# Side-chain replacements in a nanobody against a YlxR family protein

This site on a YlxR family protein from Candidatus Stercoripulliclostridium mixes hydrophobic side chains, charges of both signs and exposed backbone. A binder must cover the nonpolar surface while compensating any polar groups it shields from water. All structures and binding outcomes here are computed, and none has been tested experimentally.

Target sequence: MYTPERMCAVCRKRLPKEKLLRIAVNSDGVRVDFSGKLQGRGAYLCKDSACIDKCIKKRMLERILKTEVPSQIYETLQSVRNGQEKAE

Starting nanobody: QVQLQESGGGLVAAGGSLRLSCAASGNIDNIESIGWYRQAPGKERELVASIIGNFRTRYADSVKGRFTISRDNAKNTVYLAMASLKPEDTAVYYCAARVLPAFLTPRSTRGPTDYWGQGTQVTVSS

Co-folded model of the target and the binder:
Amino acid sequence: MYTPERMCAVCRKRLPKEKLLRIAVNSDGVRVDFSGKLQGRGAYLCKDSACIDKCIKKRMLERILKTEVPSQIYETLQSVRNGQEKAE
Amino acid sequence: QVQLQESGGGLVAAGGSLRLSCAASGNIDNIESIGWYRQAPGKERELVASIIGNFRTRYADSVKGRFTISRDNAKNTVYLAMASLKPEDTAVYYCAARVLPAFLTPRSTRGPTDYWGQGTQVTVSS
Repeated sequence: MYTPERMCAVCRKRLPKEKLLRIAVNSDGVRVDFSGKLQGRGAYLCKDSACIDKCIKKRMLERILKTEVPSQIYETLQSVRNGQEKAE
Repeated sequence: QVQLQESGGGLVAAGGSLRLSCAASGNIDNIESIGWYRQAPGKERELVASIIGNFRTRYADSVKGRFTISRDNAKNTVYLAMASLKPEDTAVYYCAARVLPAFLTPRSTRGPTDYWGQGTQVTVSS
């Protein structure tokens, strides 16, 4: 099945959407979108620790999303970062 | 609102295996993480294993190498495969989900909400 590609906003690599973590934004605010189904425009990050770390450390979401970003969004990214990638 | 239903607990001999299941229903699109906690008599509830965003895992040191958490997104079910069970693994095991609030603005004061199952007993005999 074909899946649309998106570009990681941190490393600029293009990947299928399901391999990226989505951040959604709309008139109600900002949200990390684990389902891929939330309404709004999206920005995408690689699920790799390196891209997540850089995004947090450099606080890149405000520039990427062109809006204020609540600290809770970065806290969610930190929670994701603190786990380990699934073994496969 | 999120509802969690655990199953799979029971009595097992030391060295044995069990698989716990946690079926999630309700408003599941906002789940940040879902996992297992346990509480033995006289002890604090502790994290056993969790899966974050369906691609990251976290394990308590005491269970690493013996327990595996996994998620079946089609069934909205999280599993805890427990192997090489020891008597000290005896506890009530709870499924818990951390649910993020809806979209947030900088003025938002709401934090995540945790939902808990009712618990399932695991007893490991020597």

Numbering is sequential along each chain, and all replacements are in the binder.

## Mutant 1

Asparagine 30 to aspartate in CDR1 accompanies proline 106 to methionine in CDR3. Asn30 hydrogen-bonds to target Arg31, and Pro106 rests on target Glu68. In the model, the pair appears to boost binding, and both are kept. Asp30 forms a salt bridge with Arg31, while Met106 extends across target Glu68, Val69 and Pro70. Either charge pairing or broader packing could be responsible.

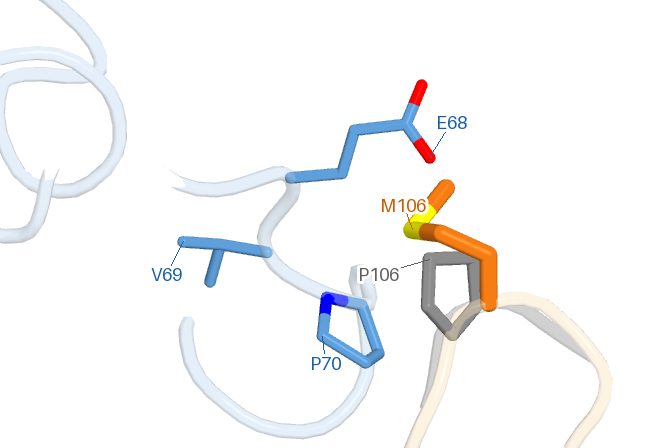
Proline 106 to methionine beside target Glu68, Val69 and Pro70, with the old side chain gray, the new one orange and target residues blue. These views use one predicted model apiece and draw its polar contacts as dashes; only those that persist from model to model count as bonds in the text.

## Mutant 2

Isoleucine 52 to phenylalanine alters a CDR2 contact with target Val80, and serine 108 to lysine alters a CDR3 residue whose backbone bonds to target Gln72. Should the binder carry both, its affinity is predicted to fall sharply. No reliable pose emerges, so contacts cannot explain the loss.

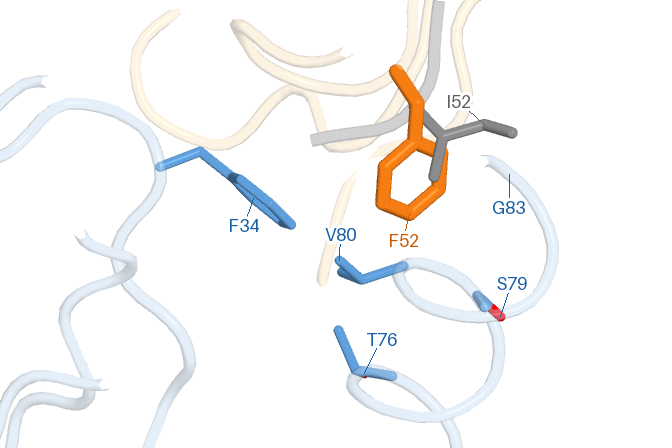
Isoleucine 52 to phenylalanine near target Phe34, Thr76 and Val80.

## Mutant 3

Glycine 53 to arginine joins threonine 105 to asparagine. Gly53 in CDR2 grazes target Phe34, and Thr105 in CDR3 skirts target Asp28, Gly29 and Pro70. The modelled interaction suffers greatly. The binder's placement becomes uncertain, perhaps because arginine needs far more room than glycine.

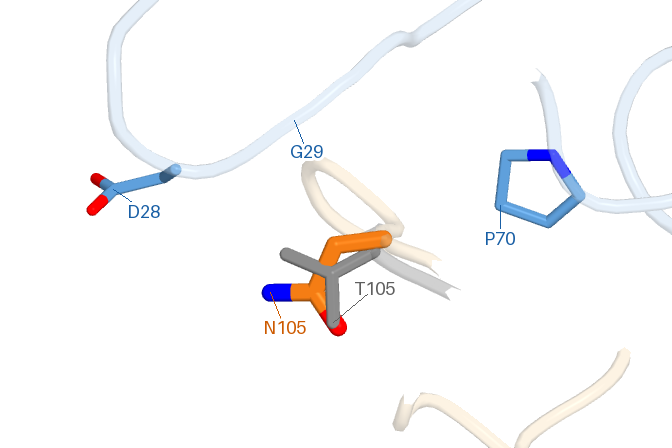
Threonine 105 to asparagine near target Asp28, Gly29 and Pro70.

## Mutant 4

Glycine 53 to alanine adds a methyl group where the binder brushes target Phe34. It yields a binder expected to grip less firmly than the running best. Ala53 meets target Phe34 and Val80, but binder Phe55 loses target Leu21 and Lys86, and binder Arg56 loses its bond to target Gly83. Even slight bulk here seems to displace CDR2.

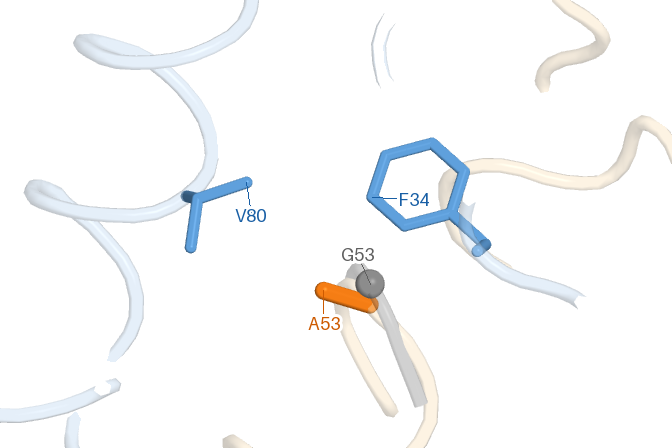
Glycine 53 to alanine beside target Phe34 and Val80.

## Mutant 5

Proline 101 to glycine changes a CDR3 residue whose backbone hydrogen-bonds to target Arg31. Under this replacement, predicted affinity goes up, giving a new running best. The bond persists and binder Phe55 loses target Leu21, so contacts do not explain the gain. Glycine may let the loop relax.

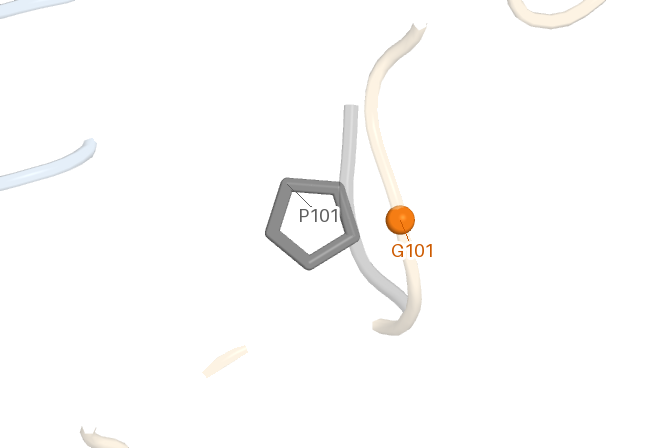
Proline 101 to glycine, with no target residue near enough to draw.

## Mutant 6

Aspartate 29 to tyrosine is paired with phenylalanine 55 to tyrosine. Asp29 in CDR1 touches target Ser35 and forms a salt bridge with target Lys37, while Phe55 in CDR2 lies against target Lys47 and Val80. Modelling suggests poorer binding. Tyr29 loses the bridge and only grazes Ser35, whereas Tyr55 preserves the packing. Neither replacement can be blamed individually.

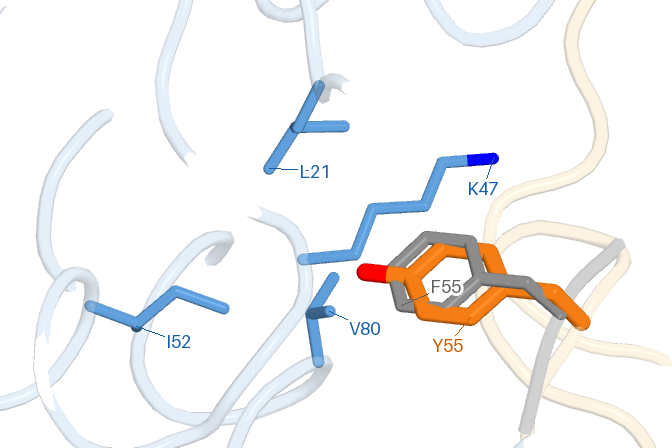
Phenylalanine 55 to tyrosine among target Leu21, Lys47, Ile52 and Val80.

## Mutant 7

Phenylalanine 55 to tyrosine, at the contact with target Lys47 and Val80, now accompanies isoleucine 31 to methionine, at a marginal CDR1 contact with target Phe34. By prediction, the pair appears to boost binding, and both carry forward. Tyr55 adds a hydrogen bond to the Lys47 backbone, while Met31 stays marginal. Binder Asp29 gains a backbone bond with target Ser35, which binder Asp30 now touches, despite nearing the like-charged target Asp33. The new hydroxyl, a resettled CDR1 or both may contribute.

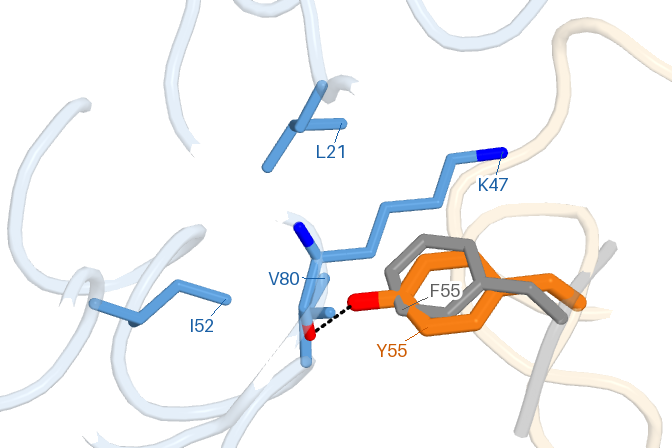
Phenylalanine 55 to tyrosine with target Leu21, Lys47, Ile52 and Val80.

## Mutant 8

Tyrosine 55 to arginine removes the ring that lies against target Lys47 and Val80. Should the binder carry it, its computed affinity will drop steeply. No dependable pose is found. Lost aromatic packing and a positive charge beside Lys47 are plausible causes.

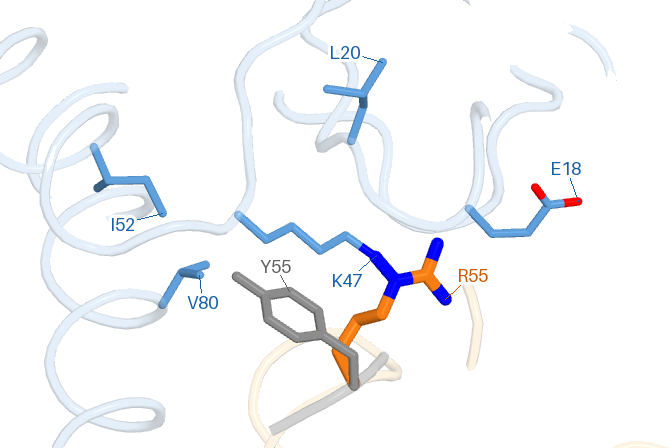
Tyrosine 55 to arginine near target Glu18, Lys47 and Val80.

## Mutant 9

Aspartate 29 to tyrosine is made alone. Asp29 now has a backbone bond with target Ser35 and a salt bridge with target Lys37. The predicted interaction benefits, and this mutant becomes the running best. Tyr29 keeps only the backbone bond. Binder Leu100 gains target Val32, while binder Arg56 loses its bond to target Lys47. This design differs from mutant 6 only by Met31, suggesting that this residue helps the tyrosines indirectly, perhaps by shaping CDR1.

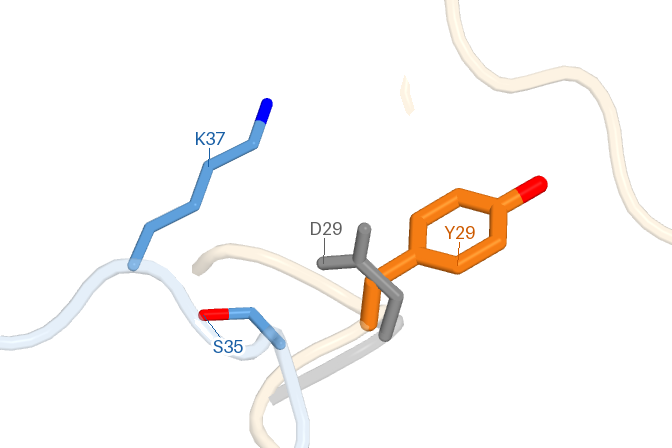
Aspartate 29 to tyrosine beside target Ser35 and Lys37.

## Mutant 10

Arginine 110 to threonine shortens a CDR3 side chain that scarcely reaches target Gln72. It yields a binder predicted to grip about as firmly as the running best, and is not kept. Thr110 is equally peripheral, which probably explains the indifference.

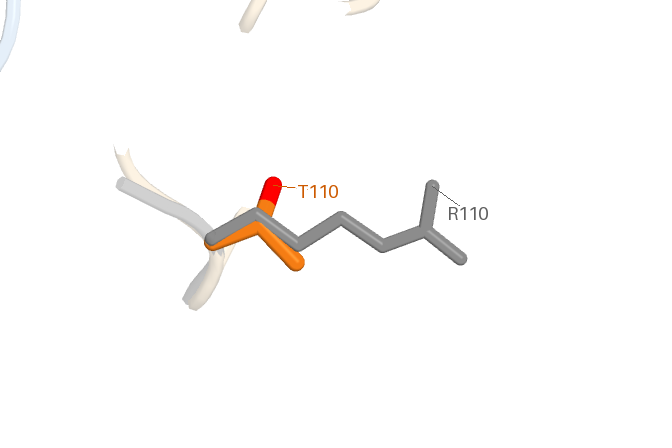
Arginine 110 to threonine, with no target residue near enough to draw.

## Mutant 11

Isoleucine 52 to methionine comes with threonine 105 to serine. Binder Ile52 now only brushes target Ser79, Val80 and Gly83, as Thr105 does target Asp28, Gly29 and Pro70. Under these replacements, expected affinity goes down sharply. The pose is unresolved, and such faint original contacts do not explain the loss.

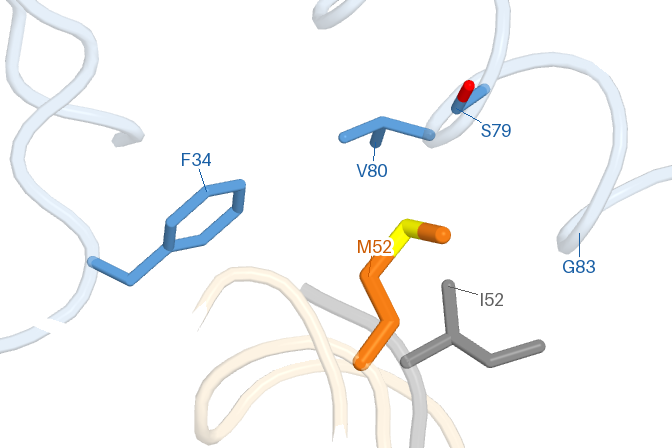
Isoleucine 52 to methionine near target Phe34, Ser79, Val80 and Gly83.

## Mutant 12

Leucine 100 to isoleucine reshapes a CDR3 side chain nestled among target Arg31, Val32, Phe34 and Thr76. The calculation suggests poorer binding. Ile100 loses Val32 and Thr76, probably because branching nearer the backbone fits this surface less well.

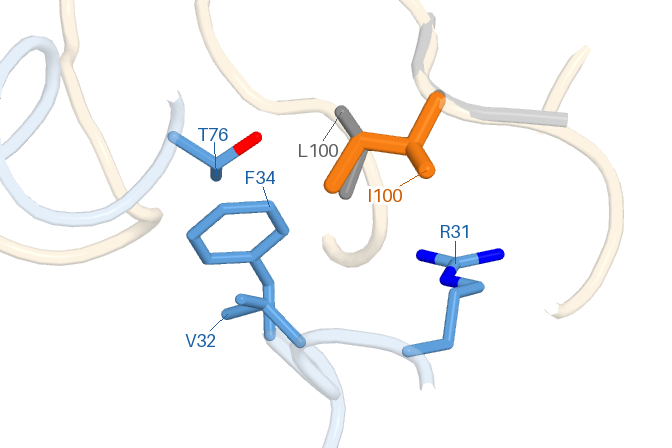
Leucine 100 to isoleucine among target Arg31, Val32, Phe34 and Thr76.

## Mutant 13

Asparagine 27 to serine trims a CDR1 residue in light contact with target Ser35. In the model, it appears to compromise binding. Ser27 makes no lasting contact, and binder Asp30 loses a hydrogen bond to the target Phe34 backbone. Asn27 may therefore support the loop's shape.

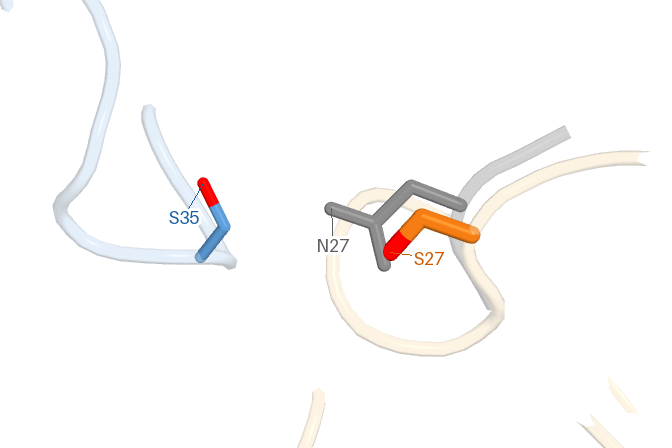
Asparagine 27 to serine near target Ser35.

## Mutant 14

Tyrosine 29 to valine and glycine 101 to alanine alter residues whose backbones bond to target Ser35 and Arg31, respectively. Should the binder carry both, its affinity is expected to fall greatly. Ala101 keeps its bond, but Val29 merely rests on Ser35. Binder Asp30 loses its bond to target Phe34, and binder Leu100 parts from target Arg31 and Thr76, suggesting that both loops shift.

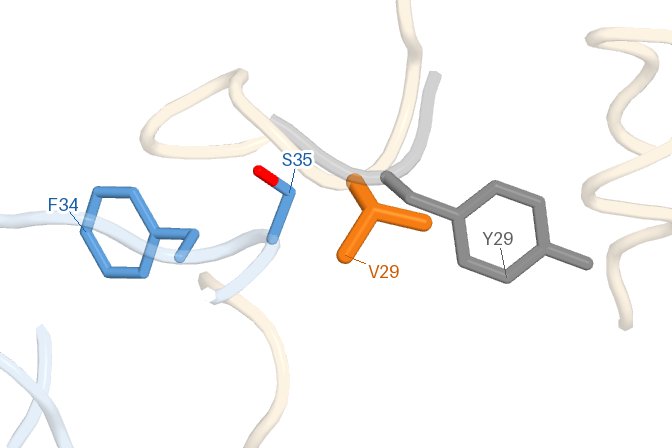
Tyrosine 29 to valine beside target Phe34 and Ser35.

## Mutant 15

Tyrosine 29 to threonine accompanies leucine 104 to histidine. Tyr29 pairs backbones with target Ser35, and Leu104 in CDR3 does so with target Val30 while covering target Pro70 and Gln72. The computed interaction suffers severely. No trustworthy pose remains. Polar histidine may suit the Pro70 surface poorly, although its effect is not isolated.

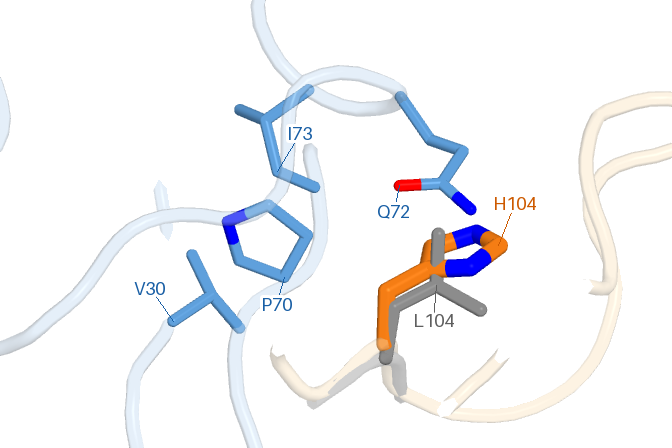
Leucine 104 to histidine among target Val30, Pro70, Gln72 and Ile73.

## Mutant 16

Phenylalanine 103 to tyrosine modifies a CDR3 ring surrounded by target Ala24, Asn26, Asp28 through Arg31, and Leu38. It yields a binder predicted to grip less firmly than the running best. Tyr103 keeps these neighbours and bonds to the target Gln39 backbone, and binder Leu100 gains a bond to Arg31. These gains leave the loss unexplained, though burying a hydroxyl may cost more than its bond repays.

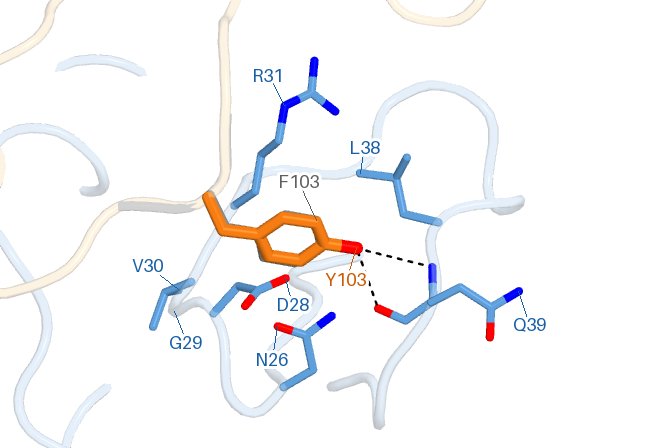
Phenylalanine 103 to tyrosine among target Asn26, Arg31, Leu38 and Gln39.

## Mutant 17

Aspartate 30 to valine joins leucine 100 to isoleucine. Asp30 pairs with target Arg31 and bonds to the target Phe34 backbone, while Leu100 touches both residues and target Val32 and Thr76. Under this pair, modelled affinity goes down steeply, and the binder cannot be placed reliably. Ile100 alone costs less, so removing the carboxylate probably adds to the damage.

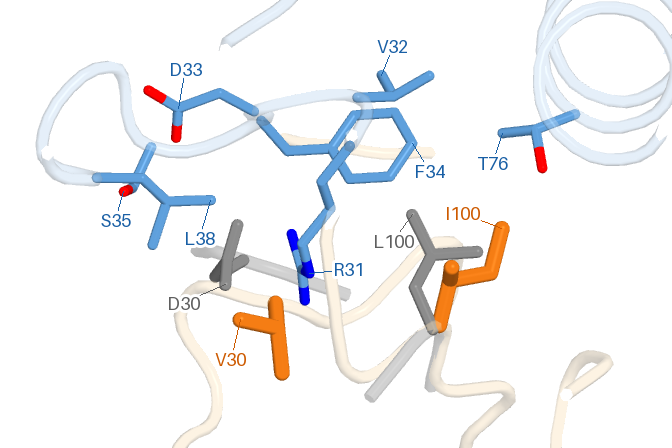
Aspartate 30 to valine and leucine 100 to isoleucine, laid onto the earlier design's pose beside target Arg31, Val32, Phe34 and Thr76.

## Mutant 18

Tyrosine 29 to arginine is combined with threonine 105 to isoleucine. The Tyr29 backbone bonds to target Ser35, and Thr105 grazes target Asp28, Gly29 and Pro70. Modelling suggests much poorer binding. With no secure pose, the cause remains unassigned.

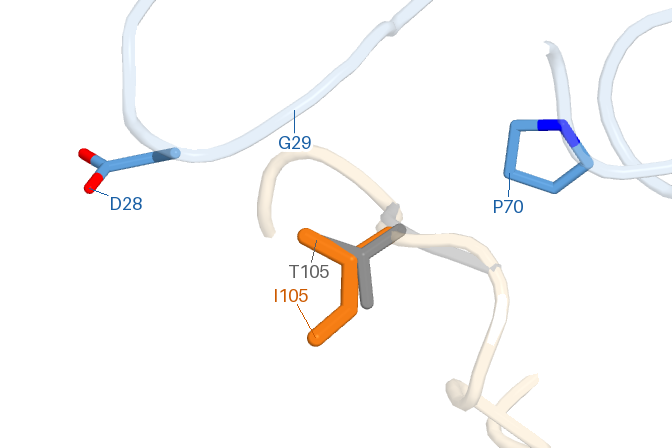
Threonine 105 to isoleucine near target Asp28, Gly29 and Pro70.

## The final design and the target's preferences

Mutant 9 is the overall best and is predicted to bind far better than the start. It carries Tyr29, Asp30, Met31, Tyr55, Gly101 and Met106.

Final sequence: QVQLQESGGGLVAAGGSLRLSCAASGNIYDMESIGWYRQAPGKERELVASIIGNYRTRYADSVKGRFTISRDNAKNTVYLAMASLKPEDTAVYYCAARVLGAFLTMRSTRGPTDYWGQGTQVTVSS

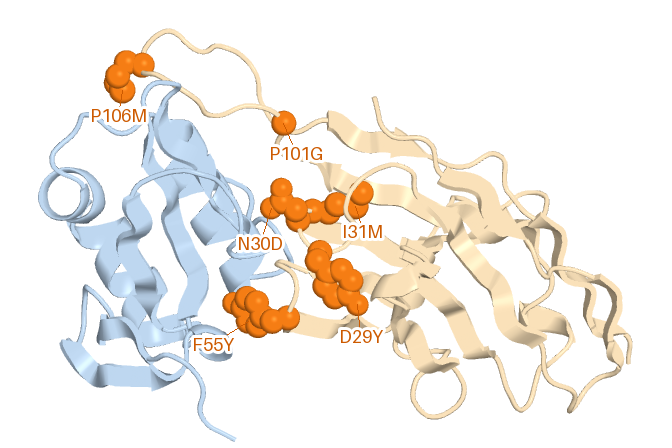
The final complex, with the target pale blue, the binder pale orange and side chains that differ from the start as orange spheres.

The predictions favor a hydrophobic, precisely shaped CDR3. Binder Leu100, Phe103 and Leu104 cover the target strand around Val30 and Arg31, Met106 reaches the target's Glu68 to Pro70 loop, and the backbones of binder Gly101, Leu104 and Ser108 supply hydrogen bonds. They also favor an acidic residue at binder position 30 facing target Arg31, an uncharged aromatic ring at 55 against target Lys47 and Val80, and binder Tyr29 in the company of Met31.

In the binder, they disfavor bulk at 53, arginine at 55, isoleucine at 100, a hydroxyl on the ring at 103 and serine at 27. Binder Ile52 and Thr105 are best left alone, although they are only ever changed in double mutants. Overall, the predictions favor preserving the fit of the loops, even over a replacement that adds a contact.